# Mutating a minibinder against an N-acetyltransferase

The target was an N-acetyltransferase from Thermodesulfobacteriota.

Target sequence: MGRPQPFIIRPARAADLPALTALLELLFSIEEDFSFDEALQRQGLGLLLDSQEAVILVAELQDRVIGMCTGQLLISTAIGGPKVVVEDVVVLPGHHRCGVGSRLLEELAAWARRRGASRLQLLADRNNQPALGFYSHQGWHKTRLICLCKEI

Starting binder: GRPGETREEELRRVRREQKEVLRRLIEGRMSVEELRSFLMLELEVLVEVVFDAYVEASREGAPNRDQIRKLLGQANRIYVELPIERAKDGDPER

Predicted complex (target, then binder):
């Protein structure tokens, strides 16, 4: 079979919205706290595309979007500056072992550094062992904090 | 998918591989790990086929895109929730 074909990491464009919503369906299908609503997901993606404080990165192989992640800046008083909240990390199943996730996070870290951020953070489903294993191998560590939600 | 392979070529290759696996299973020449690996590959192909169908249906505003989306979610859930025990490192001659 030879070497995997090269893929690139780039910022998303509006034309990517169909692929991005498909990737979010993959992600949300396995996360118990979320349900998919195409209109809501497109709206959220649109807000991220238009924000100067956020980025959507895609992995592209031969003009096909095969993965994504998003990042949003947040000011942290504990750090005394910006950090980046990472969300929506997902890669097509057939491409999981080609380094796509690692490259997405590397490029997101580069974006974060250019914006002055010194930390990335994310929330992961405690039951998603493949994702937790991936993050552990990438040098991410758990904190003692938990996520609490309240509708208002 | 493989380098330079169209989706149609991929599907034909997958069908040939399925026939070989079925033959080996019928002939009693397939280990549990081989069957698990085959099933995982089949599910990966299914998810990717439905993913591409949803992307295309979404681009076109097709009226059935919600049905395709639900199938994509179901296929992916089956793929990631399939209870698969990894075989220990073992002799492949089984």
């Amino acid at each position: 079979m030879g070497r995997p074909q090269p893929f690139i990491i780039r910022p998303a464009r509006a034309a990517d919205l169909p692929a991005l919503t498909a990737l979010l369906e993959l992600l949300f299908s396995i996360e118990e706290d979320f349900s998919f609503d195409e209109a809501l997901q497109r709206q959220g993606l649109g807000l991220l595309l238009d924000s100067q404080e956020a980025v959507i990165l895609v992995a592209e192989l031969q003009d096909r979007v095969i993965g994504m992640c998003t990042g949003q800046l947040l000011i942290s008083t504990a750090i005394g500056g910006p950090k980046v909240v990472v969300e929506d990390v997902v890669v097509l199943p057939g491409h999981h072992r080609c380094g796509v996730g690692s490259r997405l996070l590397e490029e997101l870290a580069a974006w974060a550094r250019r914006r002055g951020a010194s930390r990335l953070q994310l929330l992961a489903d405690r039951n998603n062992q493949p994702a937790l294993g991936f993050y552990s191998h990438q040098g991410w560590h758990k904190t003692r904090l938990i996520c609490l939600c309240k509708e208002i | 998918g493989r380098p330079g392979e169209t989706r149609e070529e991929e599907l034909r290759r997958v069908r040939r591989e399925q026939k070989e696996v079925l033959r080996r299973l019928i002939e009693g020449r397939m280990s549990v790990e081989e069957l698990r690996s085959f099933l995982m590959l089949e599910l990966e192909v299914l998810v990717e086929v439905v993913f591409d169908a949803y992307v295309e249906a979404s681009r076109e505003g097709a009226p059935n895109r919600d049905q395709i989306r639900k199938l994509l979610g179901q296929a992916n859930r089956i793929y990631v929730e399939l209870p698969i025990e990894r075989a220990k490192d073992g002799d492949p001659e089984r």

All structures here were computed, and every effect on binding is a prediction drawn from them, not a measurement.

Trial 1. The binder mutations E44->S + V47->Y gave a predicted loss against the starting design. Both positions, in helix 3, had rested against target P93. The larger Y47 kept that contact and reached target L26, while S44 only grazed target G94. The binder shifted, gaining some contacts elsewhere but pulling its L72 away from target E25 and L26. The tyrosine may have been too bulky for the original fit.

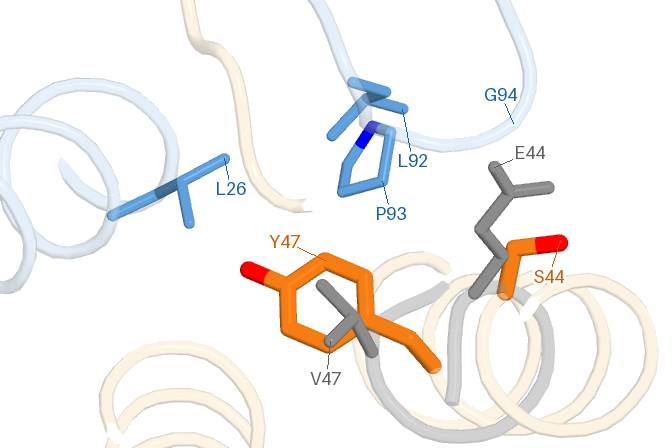
V47->Y and E44->S near target L26, L92, P93 and G94, with old side chains gray, new ones orange and target residues blue. Each close-up shows one of several predicted models, with close polar atoms joined by dashes; only those that persist from model to model count as bonds in the text.

Trial 2. Y54->K + V55->Y made the design far less likely to bind, by the model. In helix 3, binder Y54 had covered target A22, and V55 had met target P18 and A19. The variant could not be placed reliably. These small nonpolar target residues may have suited neither a charged lysine nor a large ring in place of valine.

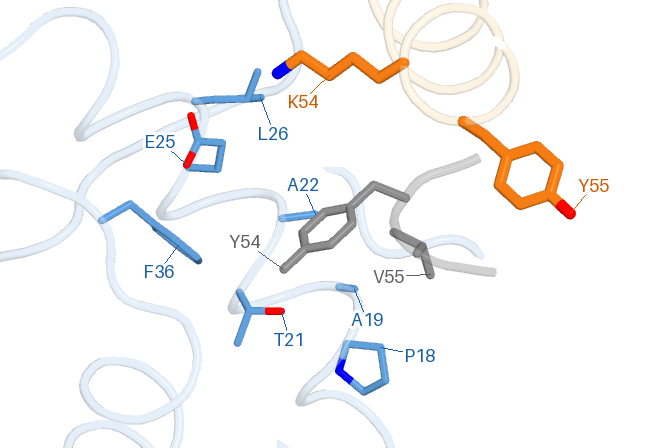
Y54->K and V55->Y, overlaid on the earlier design's pose, near target P18, A19 and A22.

Trial 3. With E48->R + R59->A, both in helix 3, predicted binding was about unchanged. Binder E48 had formed a salt bridge with target R64 and a hydrogen bond to the backbone of target G94. R48 brought a like charge near R64, but lay against target L92 and P93 and hydrogen-bonded to the P93 backbone, perhaps in compensation. Binder A59 still touched target P18. Neither mutation was kept.

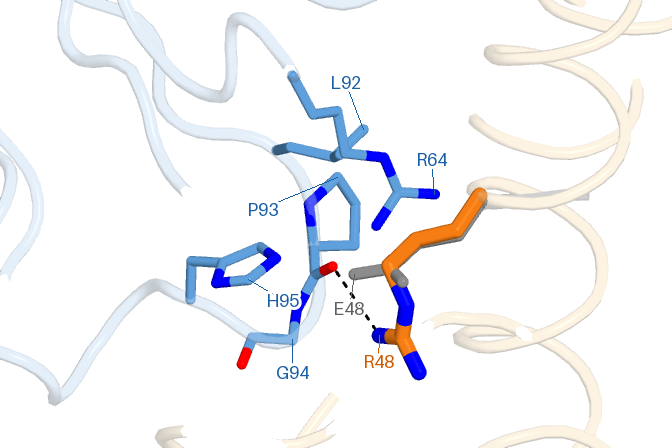
E48->R beside target R64, L92, P93 and G94.

Trial 4. A large predicted loss followed V55->M + R77->F. Binder M55 touched target P18 and A19, as valine had. In helix 4, F77 gave up the arginine's hydrogen bond to the backbone of target S29 and hardly reached that residue. These modest contact changes did not explain the size of the loss.

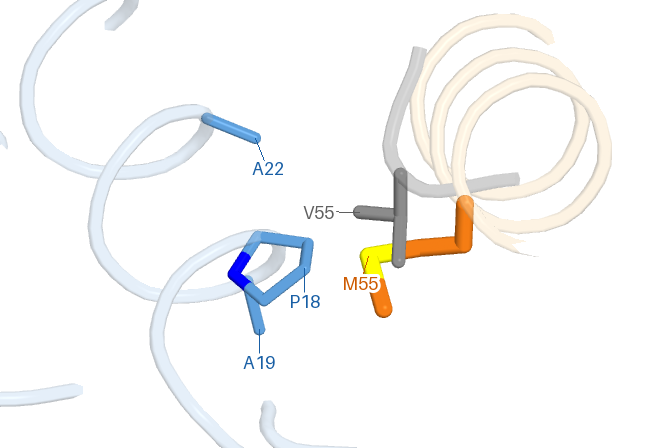
V55->M beside target P18, A19 and A22.

Trial 5. E44->D + L72->F left the binder less likely to bind, by the model. D44 still met target P93. In helix 4, L72 had nestled against target A22, E25 and L26, whereas F72 reached only the first two. The binder moved, and its E48 and N76 lost their hydrogen bonds to the target backbone, suggesting that the ring fitted poorly in the leucine's space.

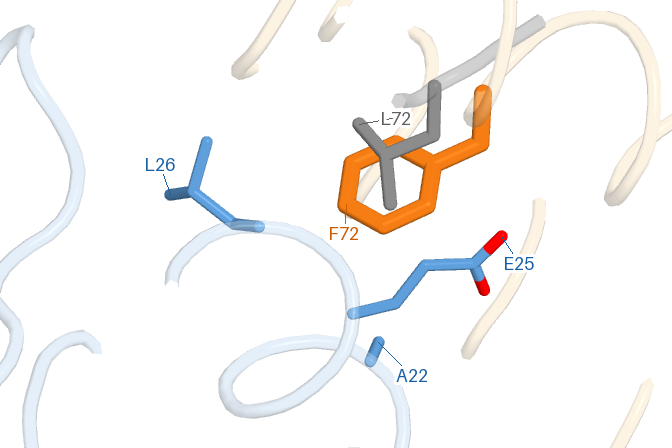
L72->F beside target A22, E25 and L26.

Trial 6. E48->L + F51->A produced a large predicted loss. Binder F51, in helix 3, had sat among target A22, L23, L26 and L92, while E48 had paired with target R64. No dependable bound arrangement emerged. Alanine probably left that hydrophobic patch uncovered, and leucine could not form the salt bridge, but the two effects were not separated.

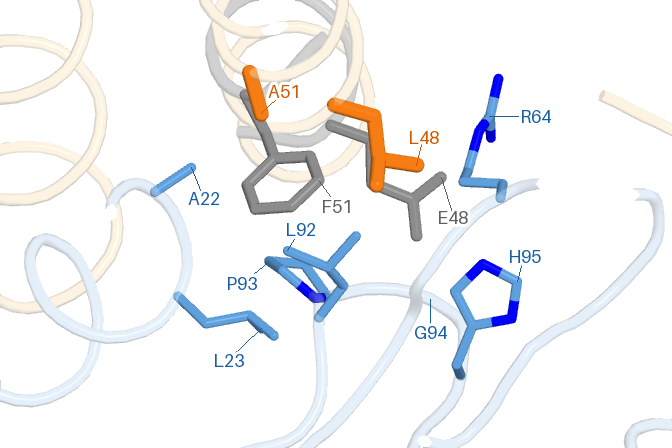
E48->L and F51->A near target A22, L23, R64 and L92.

Trial 7. After G1->P + R65->K, the design was about as likely to bind as before, by the model. At the binder's N-terminus, P1 touched target H95, where glycine had made no lasting contact. K65, in helix 4, preserved the salt bridge to target E38, consistent with either positive side chain serving there. Binder R77 lost its hydrogen bond to target S29. The starting design remained the running best.

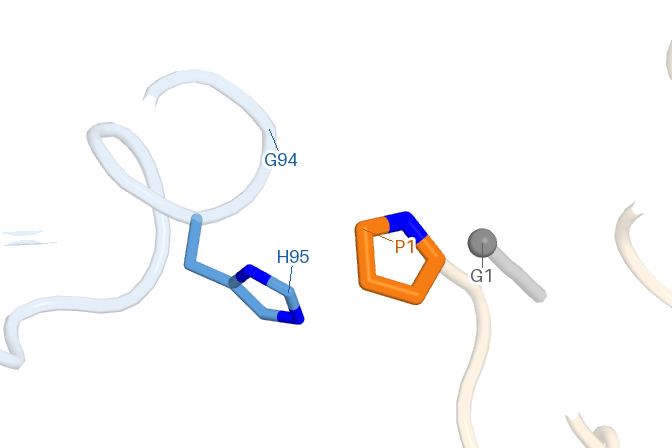
G1->P near target G94 and H95.

Trial 8. For F51->L + N76->E, the predicted loss was large. Binder N76, in helix 4, had leaned on target L26 and hydrogen-bonded to its backbone and to target S29. The model found no convincing placement for the variant. Glutamate lacks asparagine's hydrogen-bond donor, and leucine offers less surface than phenylalanine, so both mutations may have weakened the hold around target L26.

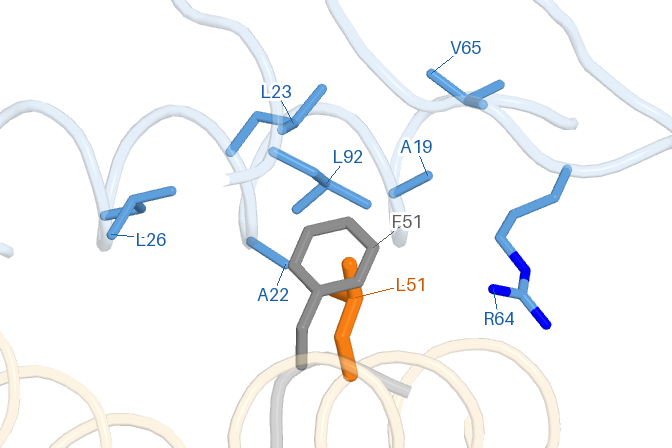
F51->L among target A22, L23, L26 and L92.

Trial 9. R7->D + L72->K made binding much less likely, by the model. Binder R7, in helix 1, had been close to the like charge of target R64, which aspartate could in principle have attracted. Lysine, however, put a charge where binder L72 had covered target A22 and L26 beside E25. The variant's position was uncertain, and the cost of burying that charge was one plausible cause.

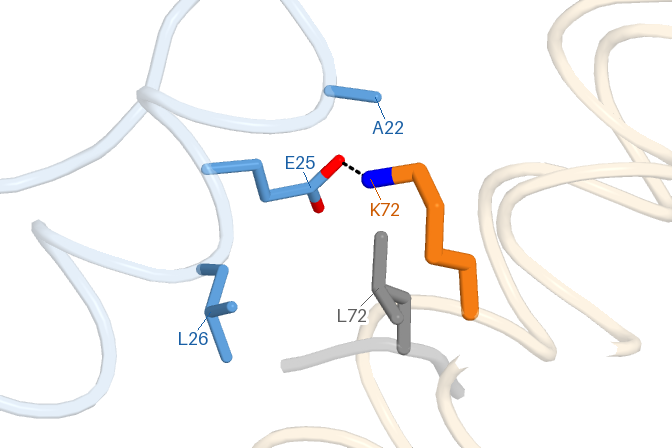
L72->K beside target A22, E25 and L26.

Trial 10. R69->P + L72->I brought a large predicted loss. Binder R69 had stretched across target E25 and F36, forming a salt bridge with E25. No reliable complex was obtained. Proline removed the charge and probably distorted helix 4, so the result said little about whether isoleucine could replace the nearby L72.

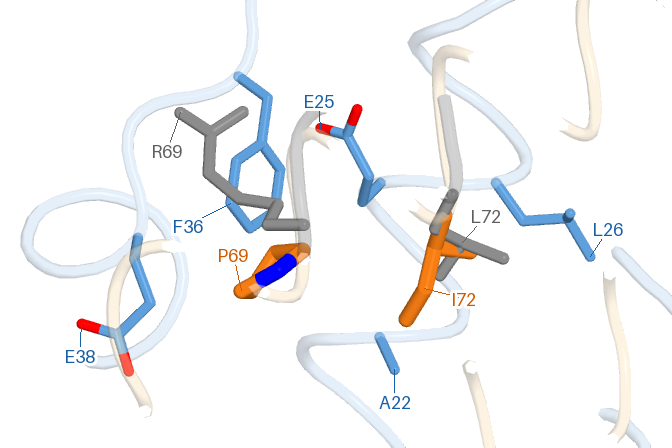
L72->I and R69->P near target A22, E25, L26 and F36.

Trial 11. R2->L + R65->K yielded neither a predicted gain nor a loss. Binder position 2, in the terminal loop, had no persistent target contact with either side chain. K65 again paired with target E38, though this time it also lay near the positive target R42. The mutations were not carried forward.

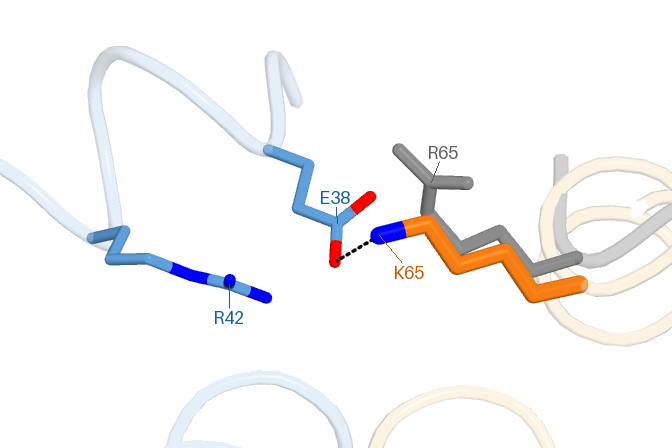
R65->K beside target E38 and R42.

Trial 12. With F51->L + R65->H, the design was less likely to bind, by the model. Binder L51 retained target A22, L26 and L92 but no longer reached L23. H65 replaced the salt bridge to target E38 with a hydrogen bond. Either change could have contributed. The loss was milder than in trial 8, which shared F51->L, suggesting that N76->E had done additional harm there.

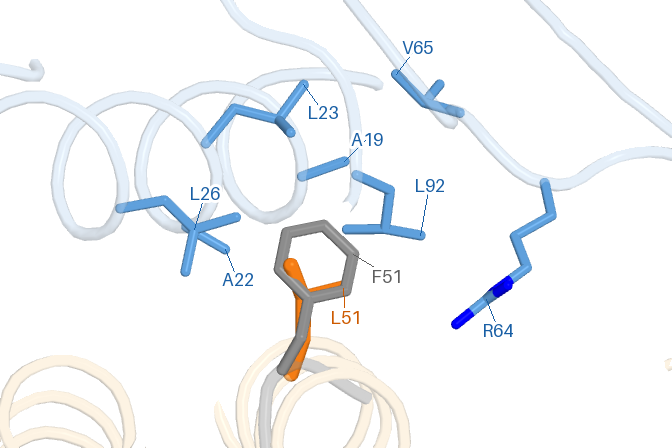
F51->L shown with target A22, L23, L26 and L92.

Trial 13. S58->G + P63->E gave a predicted gain. Binder S58, in helix 3, had touched target P18 and hydrogen-bonded to target E38 and R42, whereas glycine only brushed P18. Loop position 63 made no stable target contact before or after. Binder R65 gained packing against target E38, while L72 lost its contact with target A22. The contacts did not readily explain the gain, and neither mutation could be credited alone. This variant became the running best.

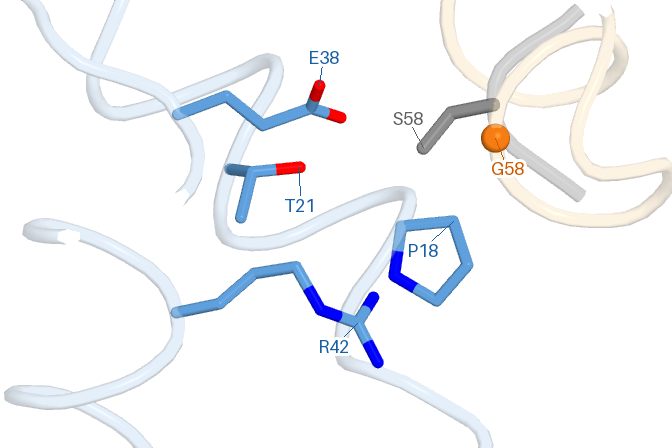
S58->G near target P18, T21, E38 and R42.

Trial 14. Adding E44->S + N76->I to the new running best caused a large predicted loss. Binder E44 had contacted target P93, and N76 had hydrogen-bonded to target S29 and the L26 backbone. The variant had no trustworthy placement. Isoleucine's side chain could make neither bond, which, with trial 8, suggested a need for the amide. E44->S had also been part of a loss in trial 1, however.

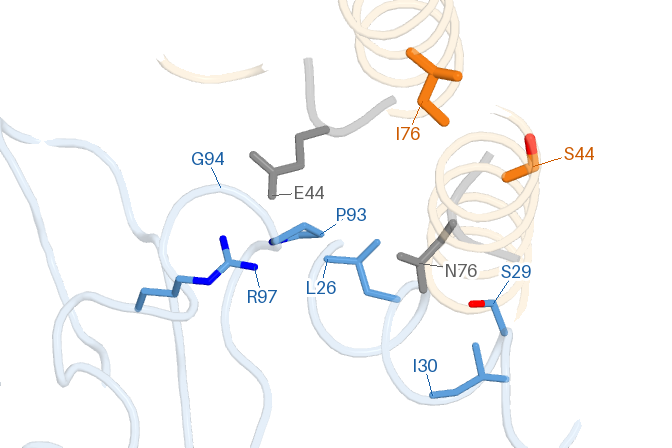
N76->I and E44->S, overlaid on the earlier design's pose, near target L26, S29, P93 and G94.

Trial 15. The F51->Y + R77->P variant was far less likely to bind, by the model. Binder F51 had occupied the hydrophobic patch, and R77 had touched target S29 and hydrogen-bonded to its backbone. How the variant would sit was unresolved. Tyrosine may have forced a hydroxyl into nonpolar surroundings, and proline may have disrupted helix 4 next to binder N76.

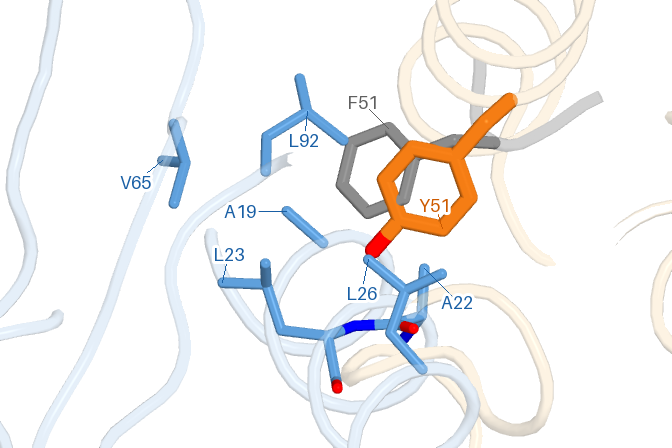
F51->Y, overlaid on the earlier design's pose, among target A22, L23, L26 and L92.

Trial 16. L39->S + E93->Q produced a large predicted gain. Both positions were in binder loops. Neither L39 nor S39 held a steady target contact, and Q93 lost the glutamate's faint contact with target H96 and R97. Elsewhere, binder E44 gained packing against target G94, and L72 recovered target A22. These small changes did not account for so large a gain, though an indirect effect on the binder's shape was possible. Both mutations were kept.

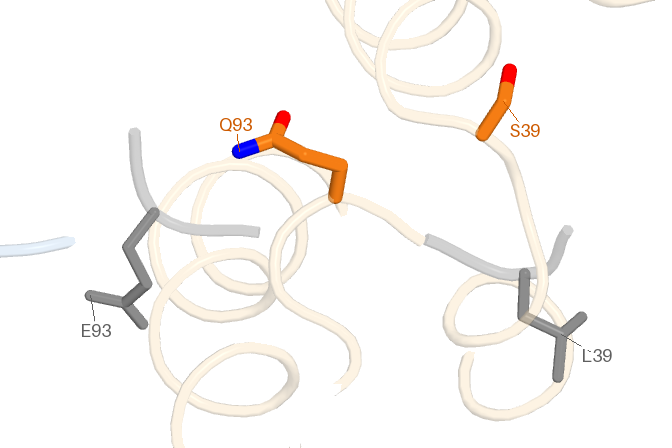
E93->Q and L39->S, with the old binder overlaid on the new pose and no target residue near enough to be drawn.

The trial 16 design was the best overall, carrying L39->S + S58->G + P63->E + E93->Q. By the model, it was far more likely to bind than the start, and its interface was predicted with confidence.

Final binder: GRPGETREEELRRVRREQKEVLRRLIEGRMSVEELRSFSMLELEVLVEVVFDAYVEAGREGAENRDQIRKLLGQANRIYVELPIERAKDGDPQR

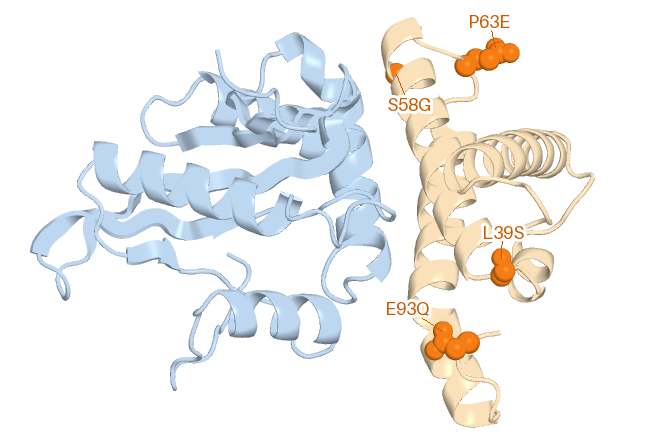
The whole final complex, with the target pale blue, the binder pale orange and side chains that differ from the start as orange spheres.

The predictions favored a binder that laid helices 3 and 4 across target P18, A19, A22, L23, L26, L92 and P93 with closely fitted nonpolar side chains. On the binder, that meant phenylalanine at 51, leucine at 72 and compact valines at 47 and 55. Y54, Y79 and V80 extended the packing, though the last two were never varied. Because mutations came in pairs, each single-position preference was an inference.

Around that core, the predictions favored an amide at binder 76 for target S29 and the L26 backbone, arginine at 69 for target E25, and arginine or lysine at 65 for target E38. Binder E48 and D52 paired with target R64, although arginine at 48 was tolerated alongside R59->A. Both predicted gains left these residues intact and changed only loops or the edge of the interface. The changes to avoid, by the model, were extra bulk at binder 47, 55 or 72, a smaller or more polar residue at 51, lysine at 54 or 72, a shorter side chain at 44, replacement of N76 or R77, and proline within helix 4.